# Designing a nanobody against a DUF2591 protein

The nanobody covered a surface of β-strands and adjoining loops on its target, a bacterial DUF2591 domain-containing protein. This surface mixed aromatic and aliphatic side chains with acidic residues and several arginines.

Target sequence: MAQIEFTSPKFLPVLPEDCQVNPGAYGFELAWWLAQTLAKSGVVTSYPVGEDWGWLIEYHEGDAEFMIGCGSQSDPGEGDGDQPVAWSVFVRQVRSLKQRLQGRSAPAIAARLTTAIVMALRAEGIAVDVDELI

Starting nanobody (VHH): QLQLVESGGGLVQPGGSLRLSCEASGFKSGIYAEGWYRQAPGKQRELVAYISSRGRTNYADSVKGRFTISRDNAKNTVYLQMNSLRPEDTAIYYCAKDLGGELDEEYAYWGKGTPVTVSS

The predicted pose of the binder on its target:
């Protein structure tokens, strides 16, 4: 599991707040940009899906499934205008009951996915803080 | 180092109240779900309540209307206000914190637990 933290004005909402499906749950622009950027490098994910906490894109490789969650800790309206917003991206494996009972995980895939995300962000000049939770 | 420290458990009469606290330390900012599980003797651990990073709450049906989860971000503390306590609420209560939008028992960080006993 990993969490990627950064501050950037790049992913601010491009539409008015009233367009948000879940008020204050920012991250669509980040998730959409990330999905496109990862696809250019051959990492094919789902389209973004809105959640009450942010935006989700999914990645599958073999029988391994991953959530890439994108969101902001800012309240609605905070960090808009000239201020950068604090963003969070998490990488989390989703396991079936069978996989959990077998103790199956895919740490090498999780690490490659995390590295791909970090490299995509750094290529945009964004400094990131990576926390590998275990 | 990551830590979750529970407090506020104890012995209380039926109909009474307790407030549990869980202070987190060492966690970076991020998308976390936080909450409480409980385990009675001989039973499986069950979710009691959680609060998402955006403040959405979720409760087990057995505690709805009696328990309230809340969070004080300035203190890195999550609370469980337990009112109208019943003997079946007797359990060890565990604080949990997990990366993502919901608690997952397998990936969560856990506190050591605080016992709650509801009896006459």

All structures and binding outcomes here were computed predictions, with no affinity measurements behind them. Numbering ran sequentially along each chain, not by an antibody scheme. Each trial edited the best design so far, the incumbent, in its binding loops, CDR1 to CDR3.

## 1. G30S + E34M

The CDR1 edits G30S + E34M ranked lower than the starting design. G30 had made a backbone hydrogen bond to target Q73, while E34 had no steady contact. The variant could not be placed reliably, so the cause remained open, and the starting design stayed the incumbent.

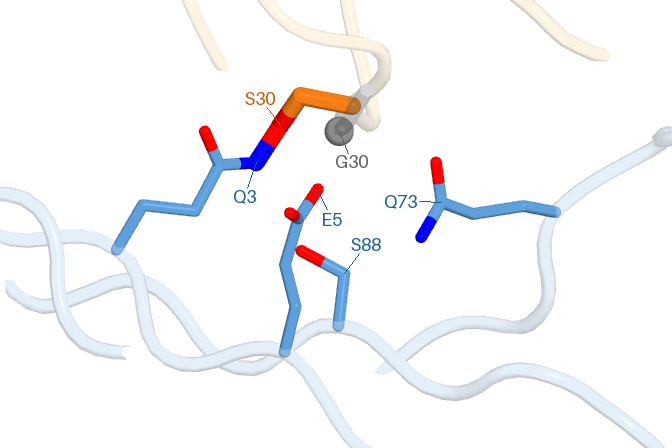
G30S is shown with target Q3, E5, Q73 and S88, with the old side chain in gray, the new in orange and target residues in blue. Here and below, any dashes link polar atoms that lie close in one sampled model; the text counts only contacts that most of the models share.

## 2. D98W + Y109F

With D98W + Y109F in CDR3, the nanobody was predicted to bind better. Y109 had only grazed target L133 and I134, whereas F109 packed against both and against M1. Removing the hydroxyl plausibly suited this nonpolar patch. W98 gave up a salt bridge to target R92 and hardly touched it, and other polar contacts shifted, with binder D104 switching its salt bridge from target R92 to R95. Neither edit was tested alone, and both were carried forward.

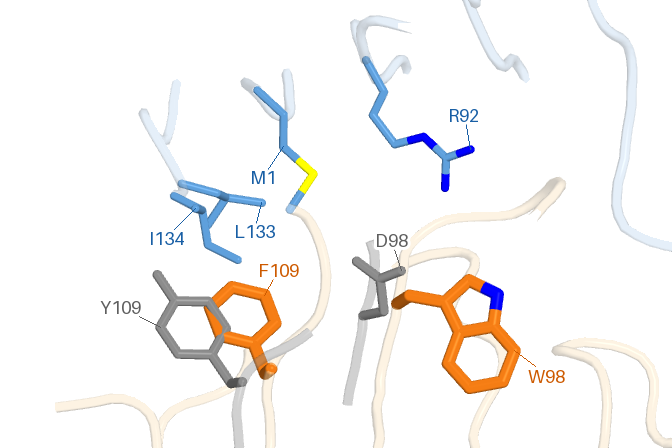
Y109F and D98W are shown with target M1, R92, L133 and I134.

## 3. K28T + Y107R

K28T + Y107R underperformed badly in silico. In CDR1, K28 had formed a salt bridge with target D129 and rested on D131. In CDR3, Y107 had lain against target M1, R92, Q93 and R95. No dependable pose emerged, but threonine could not have kept the ion pair, and the new arginine may have been repelled by the target's own.

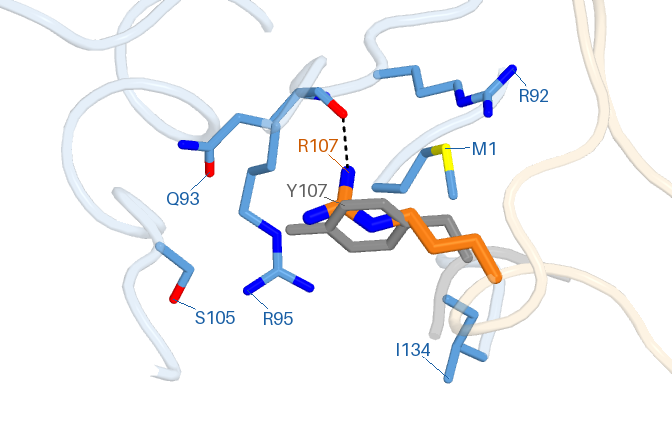
Y107R is shown with target M1, R92, Q93 and R95.

## 4. S53Y + G100F

The S53Y + G100F variant was expected to be a much weaker binder. S53 in CDR2 had brushed target W53, and G100 in CDR3 had brushed target W53, M67 and F90. Light contact did not guarantee spare room: the added rings may have crowded the interface, although the variant's placement was too uncertain to tell.

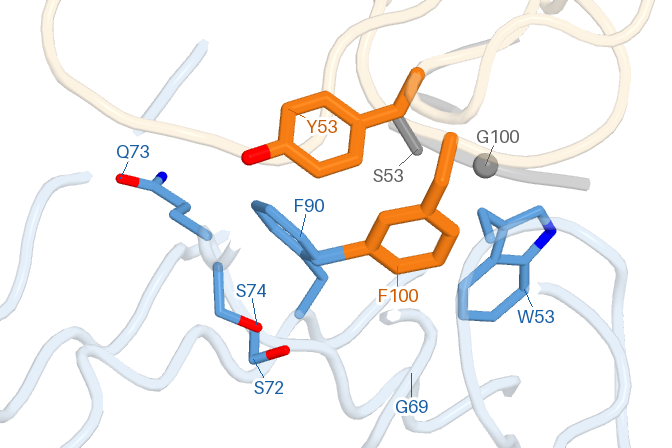
G100F and S53Y are shown with target W53, G69, S72 and F90.

## 5. S29D + R54G

S29D + R54G ranked below the incumbent. In CDR1, D29 kept serine's backbone hydrogen bond to target Q3 and its packing against Q73. In CDR2, G54 lost arginine's hydrogen bond to the target G24 backbone and most of its contact with W53. That made R54G the likelier cause, though contacts also rearranged elsewhere.

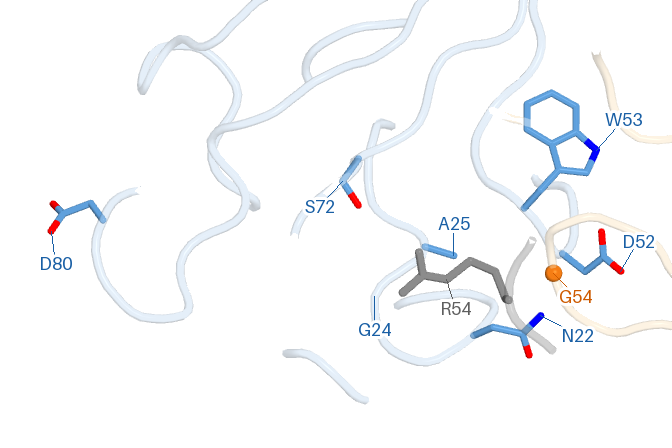
R54G is shown with target N22, G24, D52 and W53.

## 6. S29Y + Y107K

S29Y + Y107K was predicted to bind far worse. Binder S29 had contacted target Q3 and Q73, and Y107 had lain beside target R92 and R95. The variant had no trustworthy pose. A positive charge at position 107 had again accompanied a large drop, consistent with repulsion or lost ring packing, but each time another edit came with it.

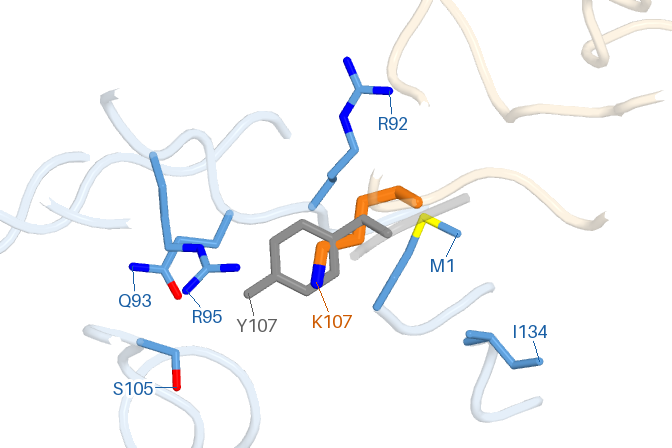
Y107K is shown with target M1, R92, Q93 and R95.

## 7. G30F + E102L

The pair G30F + E102L ranked far lower. G30 had skimmed target Q3, E5, Q73 and S88, and E102 in CDR3 had made a backbone hydrogen bond to target R92. New contacts could not be assigned. Phenylalanine may have been too bulky for the glycine site, while leucine removed a negative charge near the target's arginines.

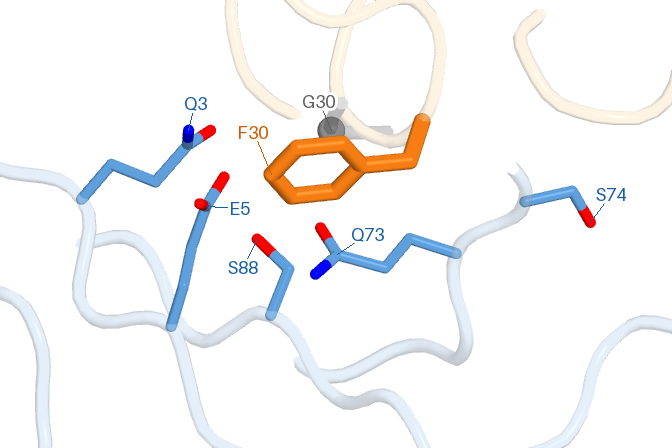
G30F, laid onto the earlier design's pose, is shown with target Q3, E5, Q73 and S88.

## 8. G100F + E106T

In silico, G100F + E106T underperformed by a wide margin. E106 in CDR3 had packed against target R95 and formed a salt bridge that threonine could not supply. As in trial 4, a variant with phenylalanine at binder position 100 found no convincing pose. This suggested a need for glycine's small size or flexibility, without proving it.

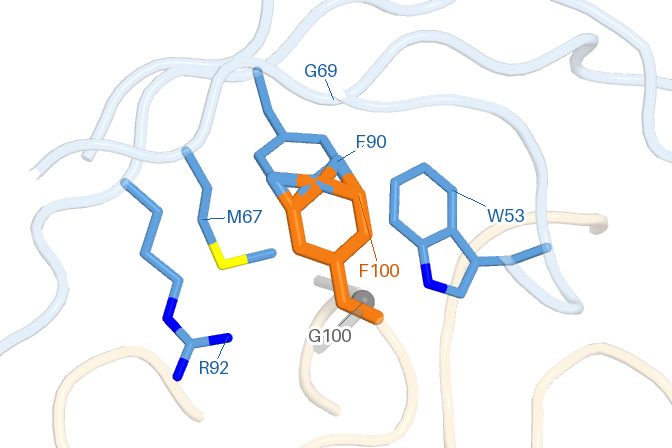
G100F is shown with target W53, M67, F90 and R92.

## 9. L99F + D104R

A much weaker binder was expected from L99F + D104R, both in CDR3. L99 had packed against target M1 and F90, with a backbone hydrogen bond to R92. D104 had paired with target R95 and rested on R100. Charge reversal beside these arginines was a plausible cause, but without a reliable pose, a poor fit of the ring also remained possible.

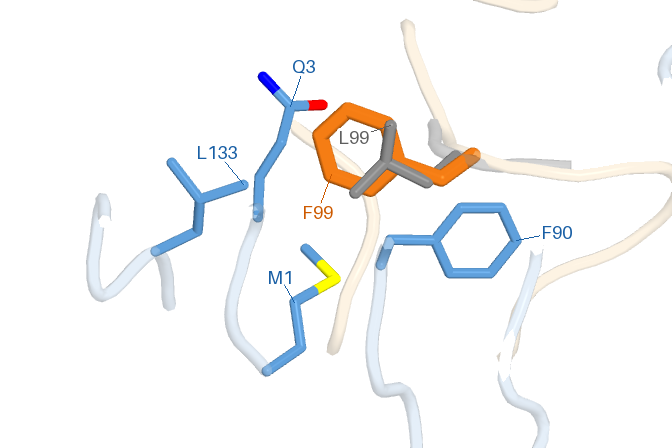
L99F, laid onto the earlier design's pose, is shown with target M1, Q3, F90 and L133.

## 10. Y50R + R56Y

The CDR2 edits Y50R + R56Y outperformed the incumbent in silico. Y50 had lacked a steady partner, whereas R50 formed a salt bridge with target D52. Y56 kept the old arginine's packing on target D52 and traded a hydrogen bond to N22 for packing there and a hydrogen bond to the P23 backbone.

Nearby, binder S52 gained packing and a hydrogen bond with target D52, and binder R54 bonded to the target S72 backbone. Together, the edits appeared to fit CDR2 more closely to the target's loops. Both joined W98 and F109 in the new incumbent.

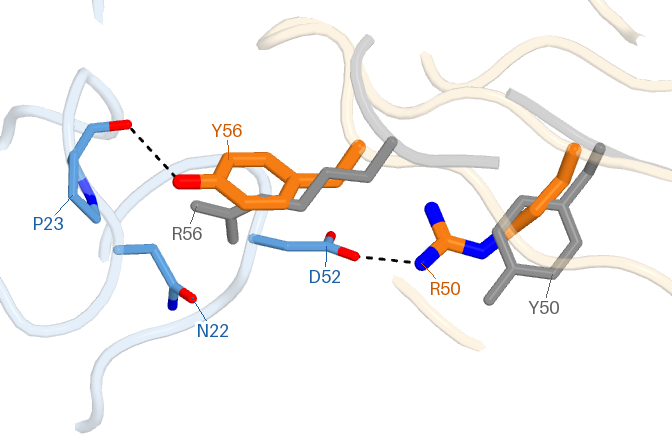
R56Y and Y50R are shown with target N22, P23 and D52.

## 11. K28M + E102Y

K28M + E102Y was predicted to bind worse. M28 lost lysine's contacts with target D129 and D131. Y102 kept the backbone hydrogen bond to target R92, bonded to E51 and packed against E51 and M67, but forfeited the salt bridge that glutamate had by then formed with target R100. The added contacts apparently did not repay the lost ion pairs.

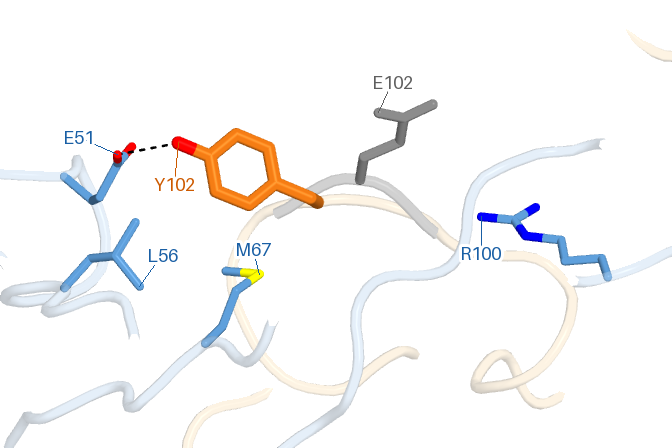
E102Y is shown with target E51, L56, M67 and R100.

## 12. L99Y + D104L

L99Y + D104L ranked far below the incumbent. Y99 retained the backbone hydrogen bond to target R92 but packed against Q3 and L133 instead of F90. L104 lost aspartate's salt bridges to target R95 and R100, although binder E106 picked one up with R100. As in trial 9, the effects of enlarging residue 99 and removing the acid at 104 could not be separated.

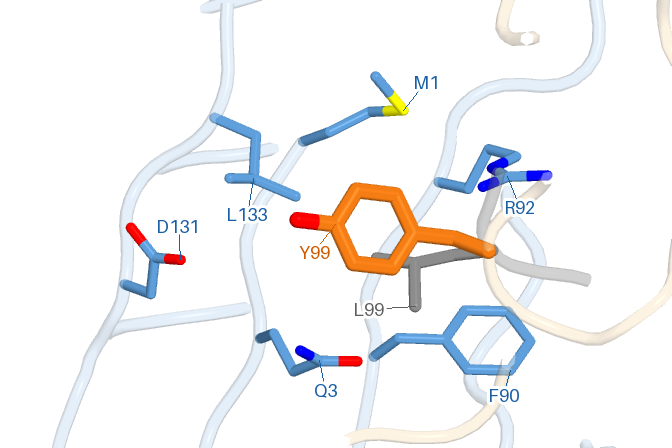
L99Y is shown with target Q3, F90, R92 and L133.

## 13. S29N + Y56I

The S29N + Y56I variant was expected to be a weaker binder. N29 kept the backbone hydrogen bond to target Q3 and added packing on Q73. I56 still touched target D52 but lost N22 and P23, and the contacts that binder S52 and R54 had gained in trial 10 disappeared. This pattern suggested that tyrosine helped seat CDR2.

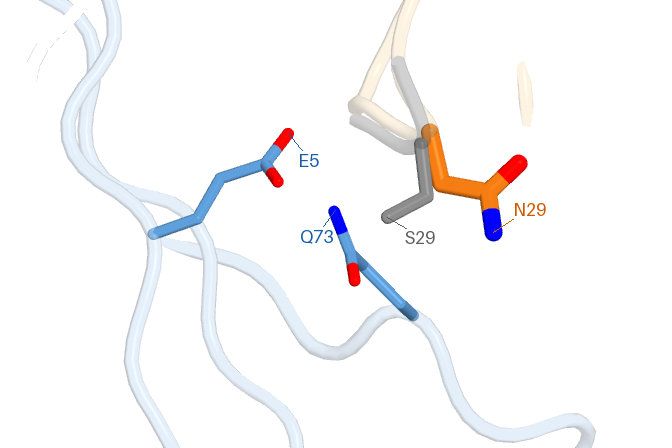
S29N is shown with target E5 and Q73.

## 14. Y32L + F109Y

Y32L + F109Y underperformed severely in silico. In CDR1, L32 lost tyrosine's faint contacts with target Q3 and L133. Restoring the hydroxyl at binder position 109 left packing on target I134 alone, without M1 or L133. This agreed with trial 2, although Y32 may also have supported its own loop.

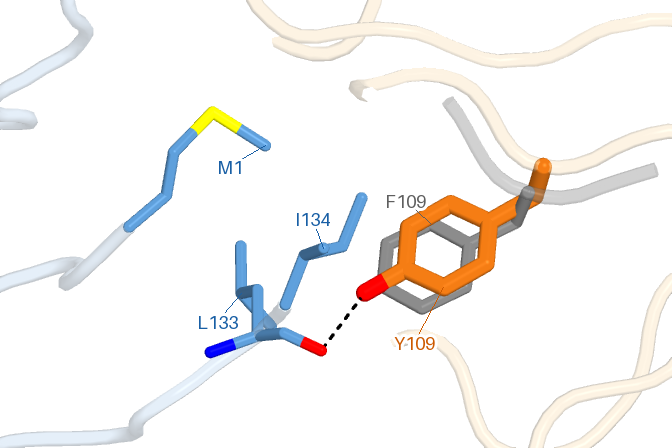
F109Y is shown with target M1, L133 and I134.

## 15. I31H + S52H

With I31H + S52H, the nanobody was predicted to bind far worse. I31 in CDR1 had nestled among target W53, C70, G71, S88 and F90, whereas the more polar H31 contacted target S72 and Q73. H52 preserved serine's contacts with target D52, but binder R50 lost its salt bridge there. Lost nonpolar packing and a disturbed CDR2 could both have contributed.

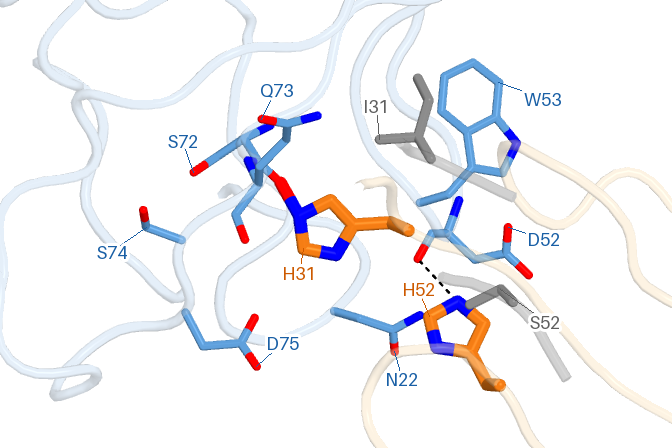
I31H and S52H are shown with target D52, W53, S72 and Q73.

## The final design

The incumbent from trial 10 was the best overall. It carried Y50R + R56Y + D98W + Y109F and ranked far higher than the start, with moderate confidence in its predicted interface.

Final sequence: QLQLVESGGGLVQPGGSLRLSCEASGFKSGIYAEGWYRQAPGKQRELVARISSRGYTNYADSVKGRFTISRDNAKNTVYLQMNSLRPEDTAIYYCAKWLGGELDEEYAFWGKGTPVTVSS

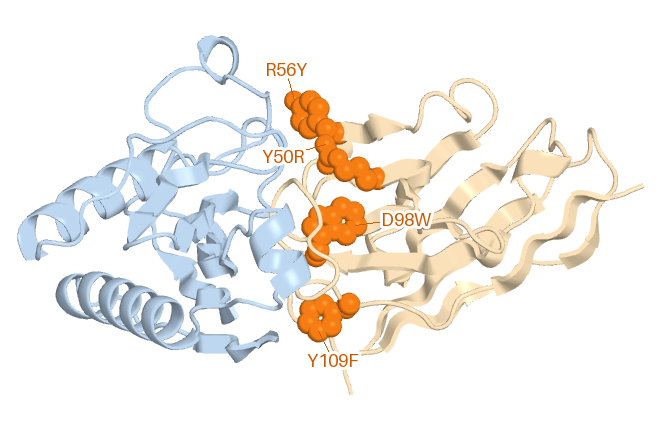
The final complex is shown with the target in pale blue, the binder in pale orange and the side chains changed from the start as orange spheres.

## What the predictions favored

The predictions favored nonpolar side chains on the target's strands: binder I31 and L99 against target F90, and binder F109 against target M1, L133 and I134. Around these, they favored complementary charges, with binder K28 and R50 facing target D129 and D52, and binder E102, D104 and E106 facing target R95 and R100. Binder R54 and Y56 combined packing with hydrogen bonds to the target backbone, while Y107 laid its ring beside target R92 and R95.

The predictions disfavored bulky rings at binder glycines 30 and 100, aromatics at 99, histidine at 31, positive charge at 104 or 107, and removal of the salt-bridging side chains just named. Because every trial paired two edits, each of these preferences remained an inference.